Researcher: The target is a BolA family transcriptional regulator from Betaproteobacteria, possibly one domain of it: MTPEFVQQLITDRLDATHVHVNGDGHHFYARIVSPRFEGLGLLARHRLVKDALKDVIDSGELHALSLEKTATPAEWAAQ

The starting minibinder is: QKEELIKIADKLLDILLKHAENNKEANEIVTQALDKFDFIKKQFSPFSSEFYKKLQRLFYSIFRKLKKVSGPDFEAFKIIFFQ

The predicted pose of the binder on its target:
Amino acid sequence: MTPEFVQQLITDRLDATHVHVNGDGHHFYARIVSPRFEGLGLLARHRLVKDALKDVIDSGELHALSLEKTATPAEWAAQ
Amino acid sequence: QKEELIKIADKLLDILLKHAENNKEANEIVTQALDKFDFIKKQFSPFSSEFYKKLQRLFYSIFRKLKKVSGPDFEAFKIIFFQ
Repeated sequence: MTPEFVQQLITDRLDATHVHVNGDGHHFYARIVSPRFEGLGLLARHRLVKDALKDVIDSGELHALSLEKTATPAEWAAQ
Repeated sequence: QKEELIKIADKLLDILLKHAENNKEANEIVTQALDKFDFIKKQFSPFSSEFYKKLQRLFYSIFRKLKKVSGPDFEAFKIIFFQ
């Protein structure tokens, strides 16, 4: 599992407009901008991402994923 | 009683996620704690003493690792879980 592959999964499954994934093959760190976060608090955003990636998390292919940023496009544009 | 604990824990996790947003180590700790909380909710009845004890241990571990979190929701949590 590579950071680039994780980035593509997040992009496709969350309709993300911006994704940056870093990691060492065991721990991955993601910064995600997605319209699917609209109206959601941070906890709900984290659960949405983890639910979207549940298959690769449960299989152990994606062992540890930390979400450093979960923003809507509006929040991203306003920074 | 136990439903209130879940709501308080959810609110505290939301605050901790915000606290950890720009700190890689803190974010890792809180994100793993979210997974453990969800497992505890799935595994134990919210009306059981085991549920309360597991939540207490979970949040105590988080606070030890994160050094300091403050605010009225955090102080309410301390009273409920650590009195």

Modeller: Every structure and binding outcome here comes from computation, not from experiment.

Researcher: Taking the starting binder as the template, does replacing its Asp14 with Thr enhance predicted affinity?

Modeller: No, predicted affinity is diminished. In the binder's first helix, Asp14 hydrogen-bonds to the backbone of target Leu42 and Leu43. Thr is shorter and uncharged, so it may be a poorer partner, though the variant's placement is too uncertain to tell.

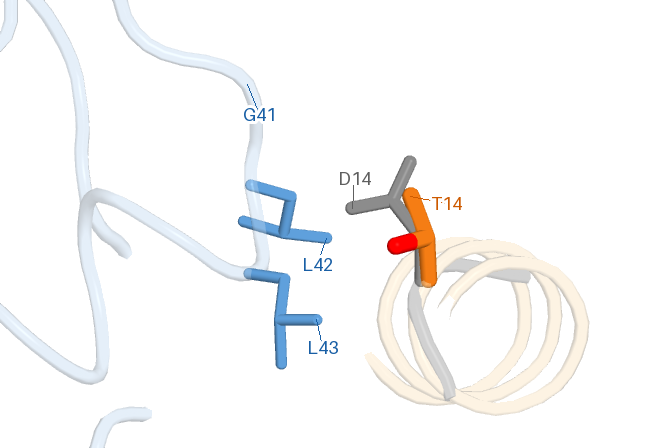
Asp14 to Thr beside target Gly41, Leu42 and Leu43, with the old side chain gray, the new one orange and target residues blue. Dashes in these pictures mark polar contacts in a single prediction; only those that persist from model to model count as bonds in the text.

Researcher: Would you expect Asn27 to Ile to loosen the binder's hold?

Modeller: No, the predicted hold tightens, and this becomes the template. Asn27, in the second helix, hydrogen-bonds to the backbone of target Leu67. Ile gives that up and only grazes target Ser66 and Leu67, while binder Asp14 gains packing against target Leu43. The gain may come from how the binder sits overall.

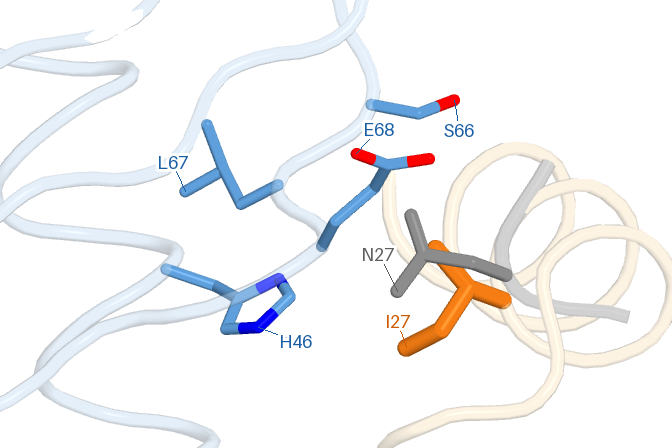
Asn27 to Ile beside target His46, Ser66, Leu67 and Glu68.

Researcher: Is complex formation favoured or disfavoured by Glu21 to Phe?

Modeller: Strongly disfavoured, by prediction. Glu21, in the loop between those helices, lightly brushes target Glu68 and Lys69. Phe leaves no reliable model of the complex; an oily ring may suit these charged neighbours poorly.

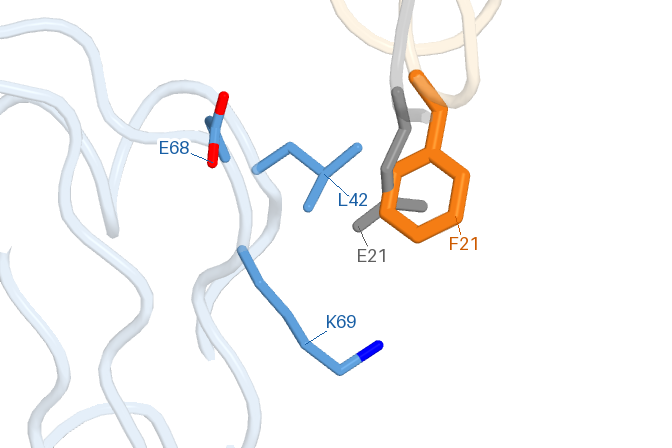
Glu21 to Phe beside target Leu42, Glu68 and Lys69.

Researcher: With Asp10 to Ser, would the complex be more or less stable?

Modeller: Less stable in the prediction. Asp10, in the first helix, lies against target Leu43 and forms a salt bridge with target Arg47. The small, neutral Ser loses the bridge and hardly reaches Leu43, and either loss could explain the result.

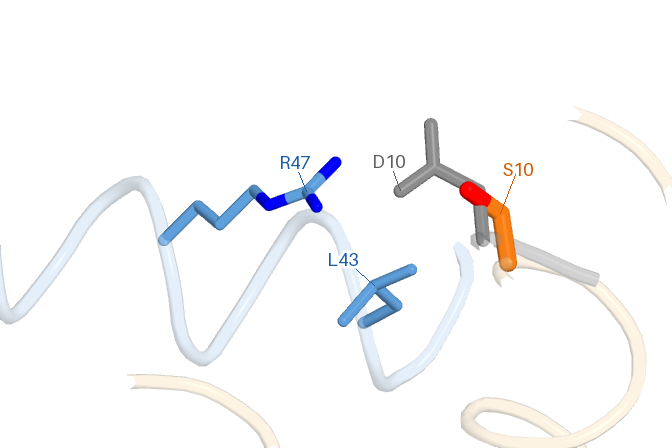
Asp10 to Ser beside target Leu43 and Arg47.

Researcher: Is Thr31 to Tyr worth it?

Modeller: Probably not; binding is predicted to fall sharply. From the second helix, Thr31 skims target His46, Lys50, Leu65, Ser66 and Leu67. Tyr may be too bulky for that space, but the variant cannot be placed with confidence.

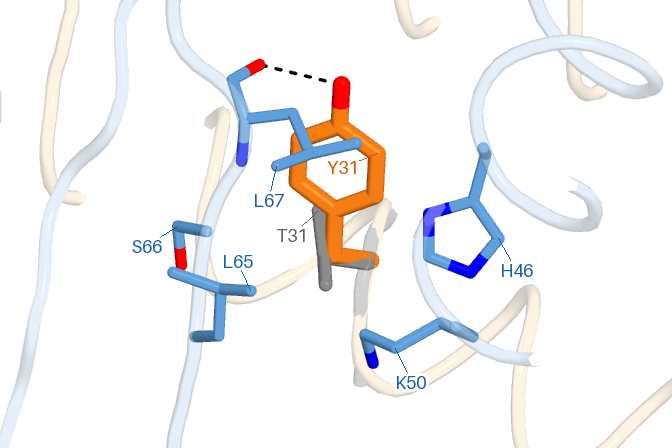
Thr31 to Tyr among target His46, Lys50, Leu65, Ser66 and Leu67.

Researcher: Does combining Asp10 to Leu, Asp14 to Glu and Leu17 to Phe enhance predicted affinity over the template?

Modeller: No, predicted affinity is greatly diminished. These first-helix residues all meet target Leu43, with Leu17 also against target Leu42 and His46. The design removes Asp10's charge and enlarges the other two side chains. No dependable complex emerges, and no single replacement can be blamed.

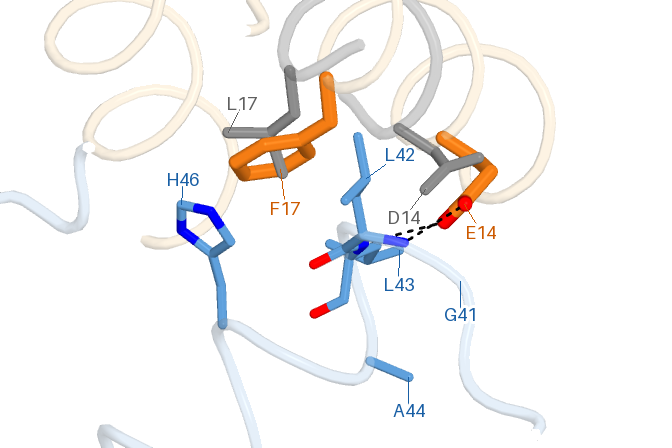
Asp14 to Glu and Leu17 to Phe beside target Gly41, Leu42, Leu43, Ala44 and His46.

Researcher: Would you expect Glu28 to Tyr, Leu34 to Glu and Phe37 to Met to loosen the hold?

Modeller: Yes, the predicted hold loosens greatly. Along the second helix, Glu28 hydrogen-bonds to target Tyr29, Leu34 rests against target Leu43 and Arg47, and Phe37 grazes Arg47. Putting a charge beside Leu43 could be costly, but the replacements come together and their contacts are uncertain.

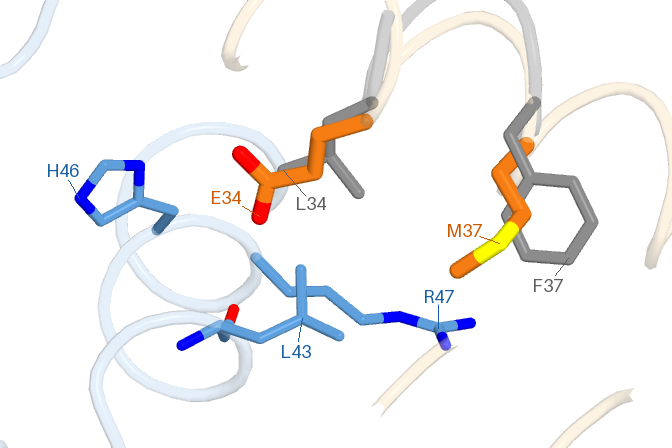
Leu34 to Glu and Phe37 to Met beside target Leu43, His46 and Arg47.

Researcher: Does Glu21 to Pro favour or disfavour complex formation?

Modeller: It is predicted to disfavour it strongly. Pro removes the charge near target Lys69 and restricts the backbone, which might distort the binder's loop. There is no trustworthy structure to confirm that.

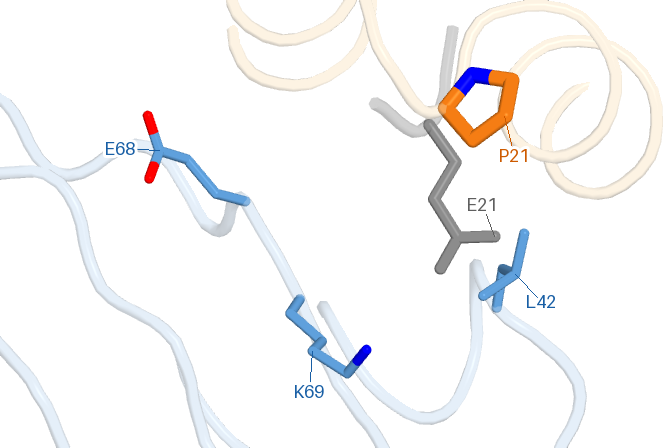
Glu21 to Pro beside target Leu42, Glu68 and Lys69.

Researcher: Would Glu21 to Tyr make the complex more or less stable?

Modeller: Less stable, as modelled, though the drop is smaller than with Phe. Tyr's hydroxyl may make a ring more tolerable near target Glu68 and Lys69, but its position is unresolved.

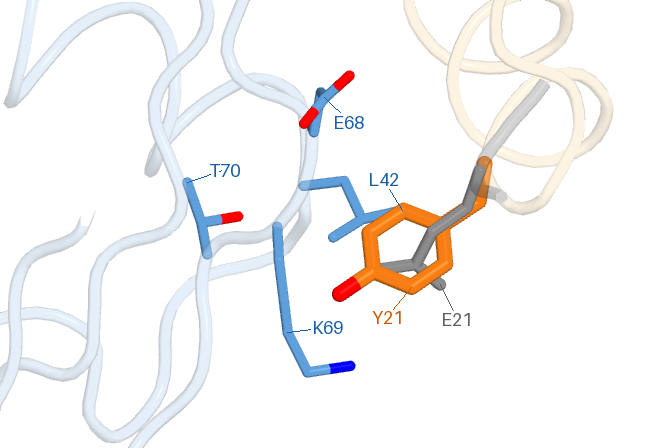
Glu21 to Tyr beside target Leu42, Glu68, Lys69 and Thr70.

Researcher: I'm thinking about Glu21 to Asp. Worth it?

Modeller: Probably not; weaker binding is predicted, with no clear placement on the target. Asp keeps the charge on a shorter side chain, so charge alone seems insufficient. Glu's reach or backbone preferences may matter, since its faint contacts do not explain this sensitivity.

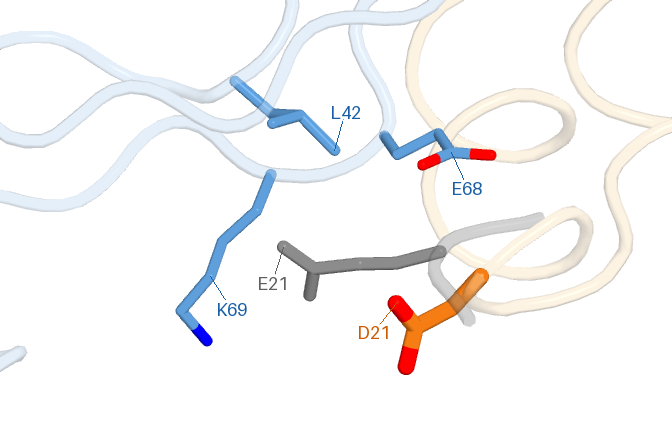
Glu21 to Asp beside target Leu42, Glu68 and Lys69.

Researcher: Does the Asn22 to His variant show enhanced predicted affinity?

Modeller: No, predicted affinity is diminished. This loop residue has no consistent contact with the target, and the His variant's binding geometry is uncertain. Contacts offer no explanation, though Asn may help shape the loop.

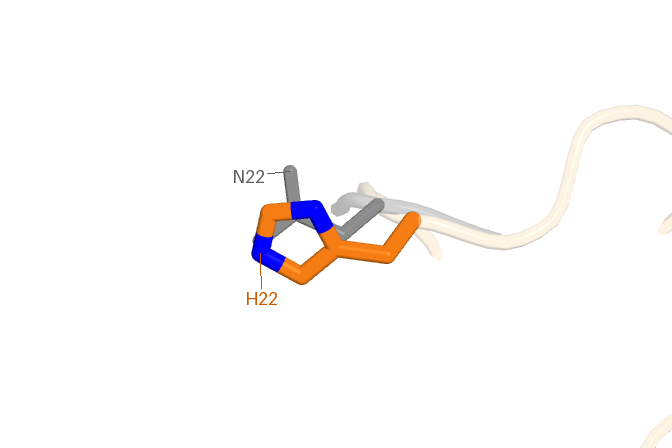
Asn22 to His, with no target residue close enough to be drawn.

Researcher: Would you expect Leu13 to Phe to loosen the hold?

Modeller: No, it is predicted to tighten it, and this becomes the template. Leu13, in the first helix, scarcely reaches target Leu43, whereas the larger Phe packs against it, plausibly burying more hydrophobic surface. Binder Asn22 gains hydrogen bonds to target Arg31 and the Glu68 backbone, and binder Ile27 settles against target Leu67. Binder Asp14 loses its Leu43 packing, and binder Lys42 is no longer close to the like-charged target Lys54.

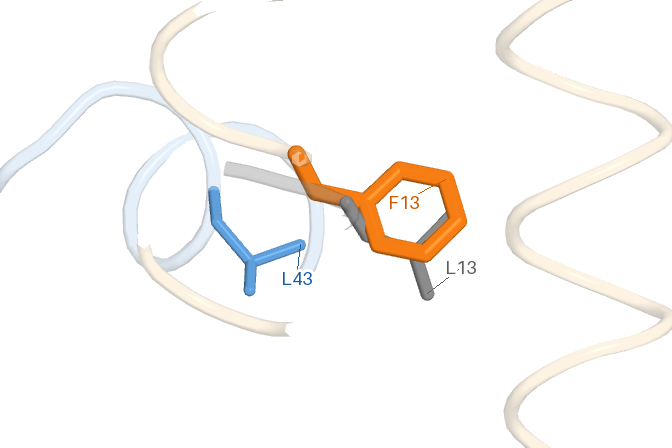
Leu13 to Phe beside target Leu43.

Researcher: Is complex formation favoured or disfavoured by Thr31 to Asn?

Modeller: Disfavoured, the prediction says. Thr only brushes target Lys50, Leu65 and Ser66, while Asn contacts Ser66 and hydrogen-bonds to target His46 and the Leu67 backbone. However, binder Asn22 loses its hydrogen bonds, binder Leu17 leaves His46, and binder Lys42 nears target Lys54 again. Those costs may outweigh the local gain.

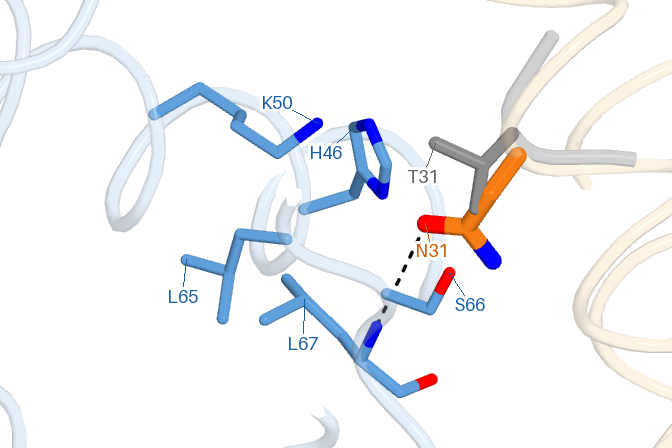
Thr31 to Asn among target His46, Lys50, Leu65, Ser66 and Leu67.

Researcher: If Lys24 to His, Thr31 to Asn and Leu34 to Ile went in together, would the complex be more or less stable?

Modeller: Much more stable by prediction, and all three enter the template. At the start of the second helix, His24 keeps Lys's contact with target Tyr29 but drops the one with Glu68. Asn31 lies against target Ser66 and Leu67, hydrogen-bonding to the Leu67 backbone. Ile34 keeps Leu's contact with target Leu43 and adds His46.

The first helix's contacts shift too. Binder Asp10 trades its Arg47 salt bridge for packing against target Gly41 and Leu42 and a hydrogen bond to the Leu42 backbone, while binder Asp14 loses its bonds to the target backbone. Asn31 alone lowers predicted binding, so the gain seems to need one or both of its companions.

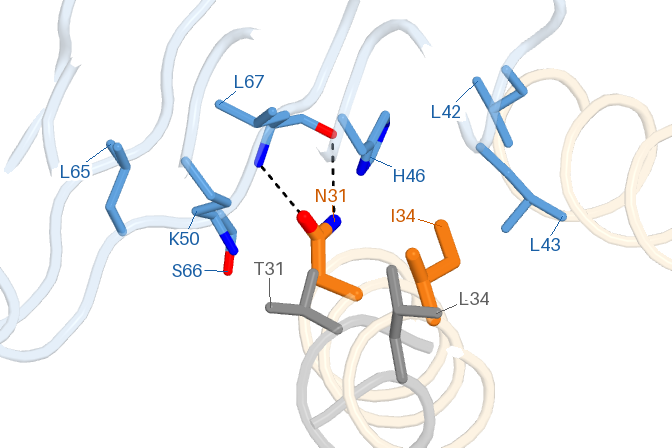
Thr31 to Asn and Leu34 to Ile beside target Leu42, Leu43, His46, Lys50, Leu65, Ser66 and Leu67.

Researcher: What about Asn22 to Phe, Asn31 to Tyr and Ile34 to His? Worth it?

Modeller: Probably not; a steep fall in binding is predicted. Rings replace Asn22, which grazes target Arg31 and Glu68, Asn31, which bonds to the Leu67 backbone, and Ile34, which meets Leu43 and His46. No credible complex results. Tyr31 also fares badly alone, making crowding plausible, but its share here is unknown.

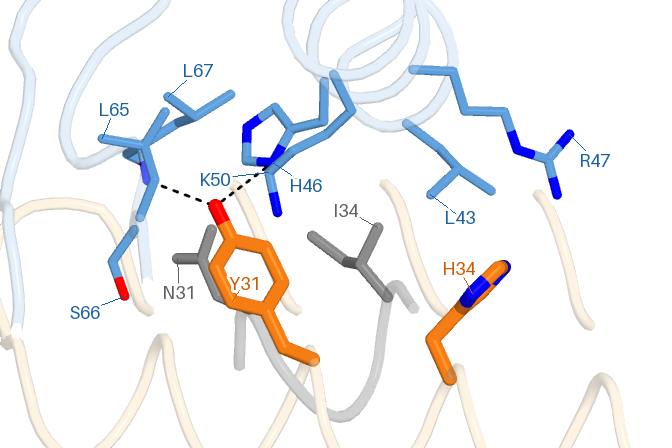
Asn31 to Tyr and Ile34 to His beside target Leu43, His46, Arg47, Lys50, Leu65, Ser66 and Leu67.

Researcher: Do Ile6 to Lys, Asp14 to Gly and Phe37 to Tyr enhance predicted affinity?

Modeller: No, predicted affinity is far lower. In the first helix, Lys6 loses Ile's light touch on target Leu43, and Gly14 keeps little of Asp's packing against target Leu42. Tyr37 meets Leu43 as Phe does, while binder Lys41 approaches the like-charged target Arg47. Lost packing, repulsion and Gly's tendency to weaken helices could all contribute.

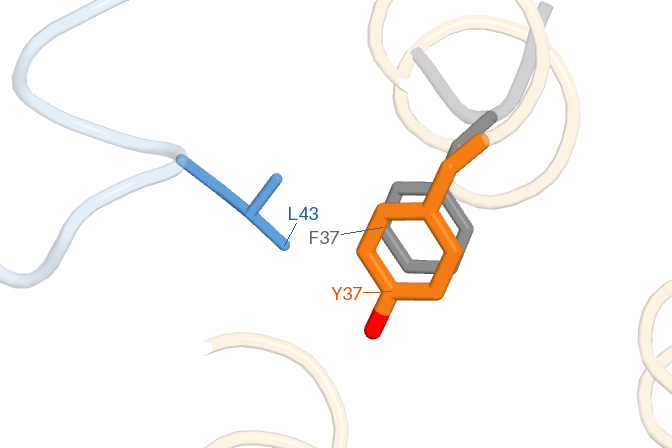
Phe37 to Tyr beside target Leu43.

Researcher: Would you expect Asp10 to Glu, Glu28 to Asp and Asp38 to Asn to loosen the hold?

Modeller: Yes, the modelled hold loosens. Glu10 preserves Asp's contacts, and Asp28 keeps the hydrogen bond to target Tyr29 while adding bonds to His27 and Ser66. Asn38, in the second helix, swaps the salt bridge with target Arg47 for packing and a backbone hydrogen bond at Leu43. Binder Ile27 gains Tyr29, but binder Asp14 and Ile34 lose packing against target Leu42 and Leu43, respectively. The new contacts apparently fail to repay the losses.

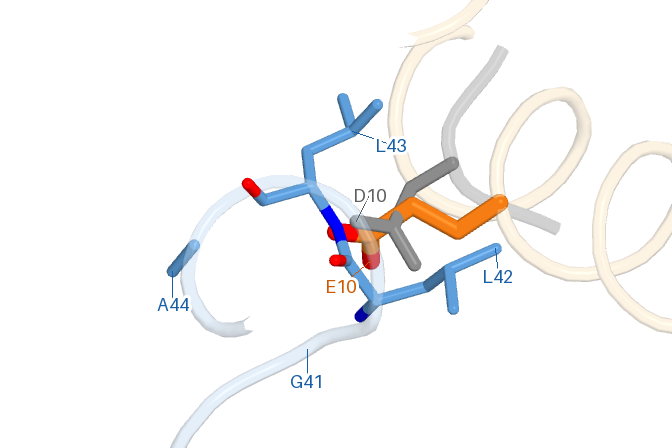
Asp10 to Glu beside target Gly41, Leu42, Leu43 and Ala44.

Researcher: Is complex formation favoured or disfavoured by Ile27 to Val, Asn31 to Asp and Ile34 to Val?

Modeller: Strongly disfavoured in the prediction. Val27 meets target Ser66 and Leu67 instead of Glu68, and the shorter Val34 keeps Leu43 but loses His46. Asp31 abandons the Leu67 backbone for a hydrogen bond to target His46 and a salt bridge with Lys50. Binder Asp14 and Leu17 gain contacts around target Leu43, but binder Asp10 loses its grip on Gly41 and Leu42. The binder may be seated less well, though no replacement is isolated.

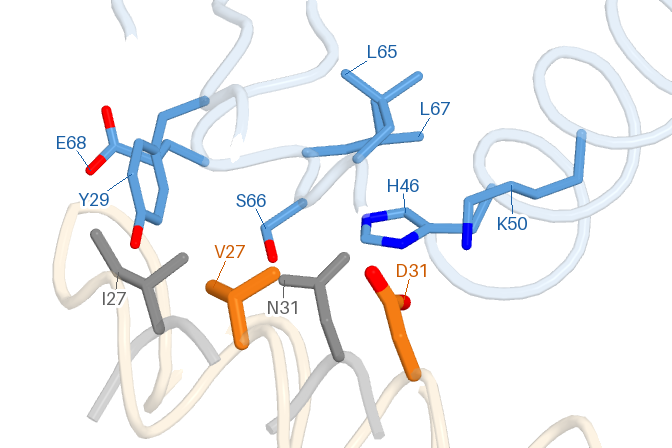
Asn31 to Asp and Ile27 to Val beside target Tyr29, His46, Lys50, Leu65, Ser66, Leu67 and Glu68.

Researcher: Which design is best overall?

Modeller: The template carrying Leu13 to Phe, Lys24 to His, Asn27 to Ile, Thr31 to Asn and Leu34 to Ile. Its interface is confidently modelled, and its predicted binding is far better than the starting binder's. Its sequence is: QKEELIKIADKLFDILLKHAENNHEAIEIVNQAIDKFDFIKKQFSPFSSEFYKKLQRLFYSIFRKLKKVSGPDFEAFKIIFFQ

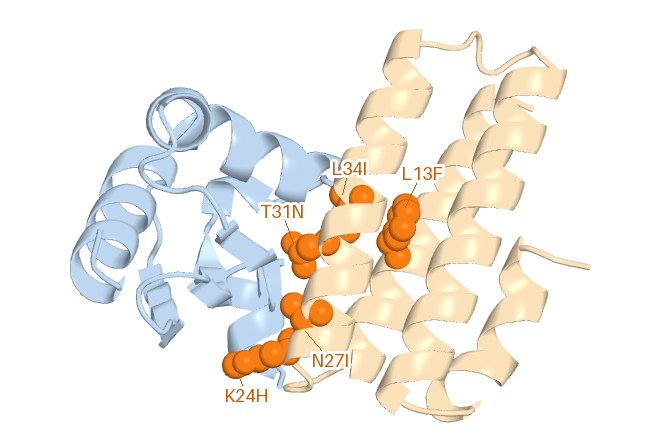
The whole final complex, with the target pale blue, the binder pale orange and side chains that differ from the start as orange spheres.

Researcher: What does this target want from a binder?

Modeller: The predictions favour hydrophobic side chains around target Leu43, supplied by binder Phe13, Ile34 and Phe37. Next to them, binder Asp10 hydrogen-bonds to the backbone of target Leu42 and Leu43, and binder Asp14 rests against Leu42.

Along the target's strands and adjoining loops, the favoured binder has Ile27 against Glu68, His24 and Glu28 against Tyr29, and a compact, neutral Asn31 bonded to the Leu67 backbone. Asn31 is supported only in the company of His24 and Ile34. Acidic side chains at binder positions 35 and 38 pair with target Lys50 and Arg47.

The predictions argue against a bulky ring at binder position 31, shrinking Asp10 or Asp14, and replacing the loop's Glu21 or Asn22, however slight their contacts look. They also caution against adding a hydrogen bond or salt bridge at the expense of packing and backbone bonds elsewhere.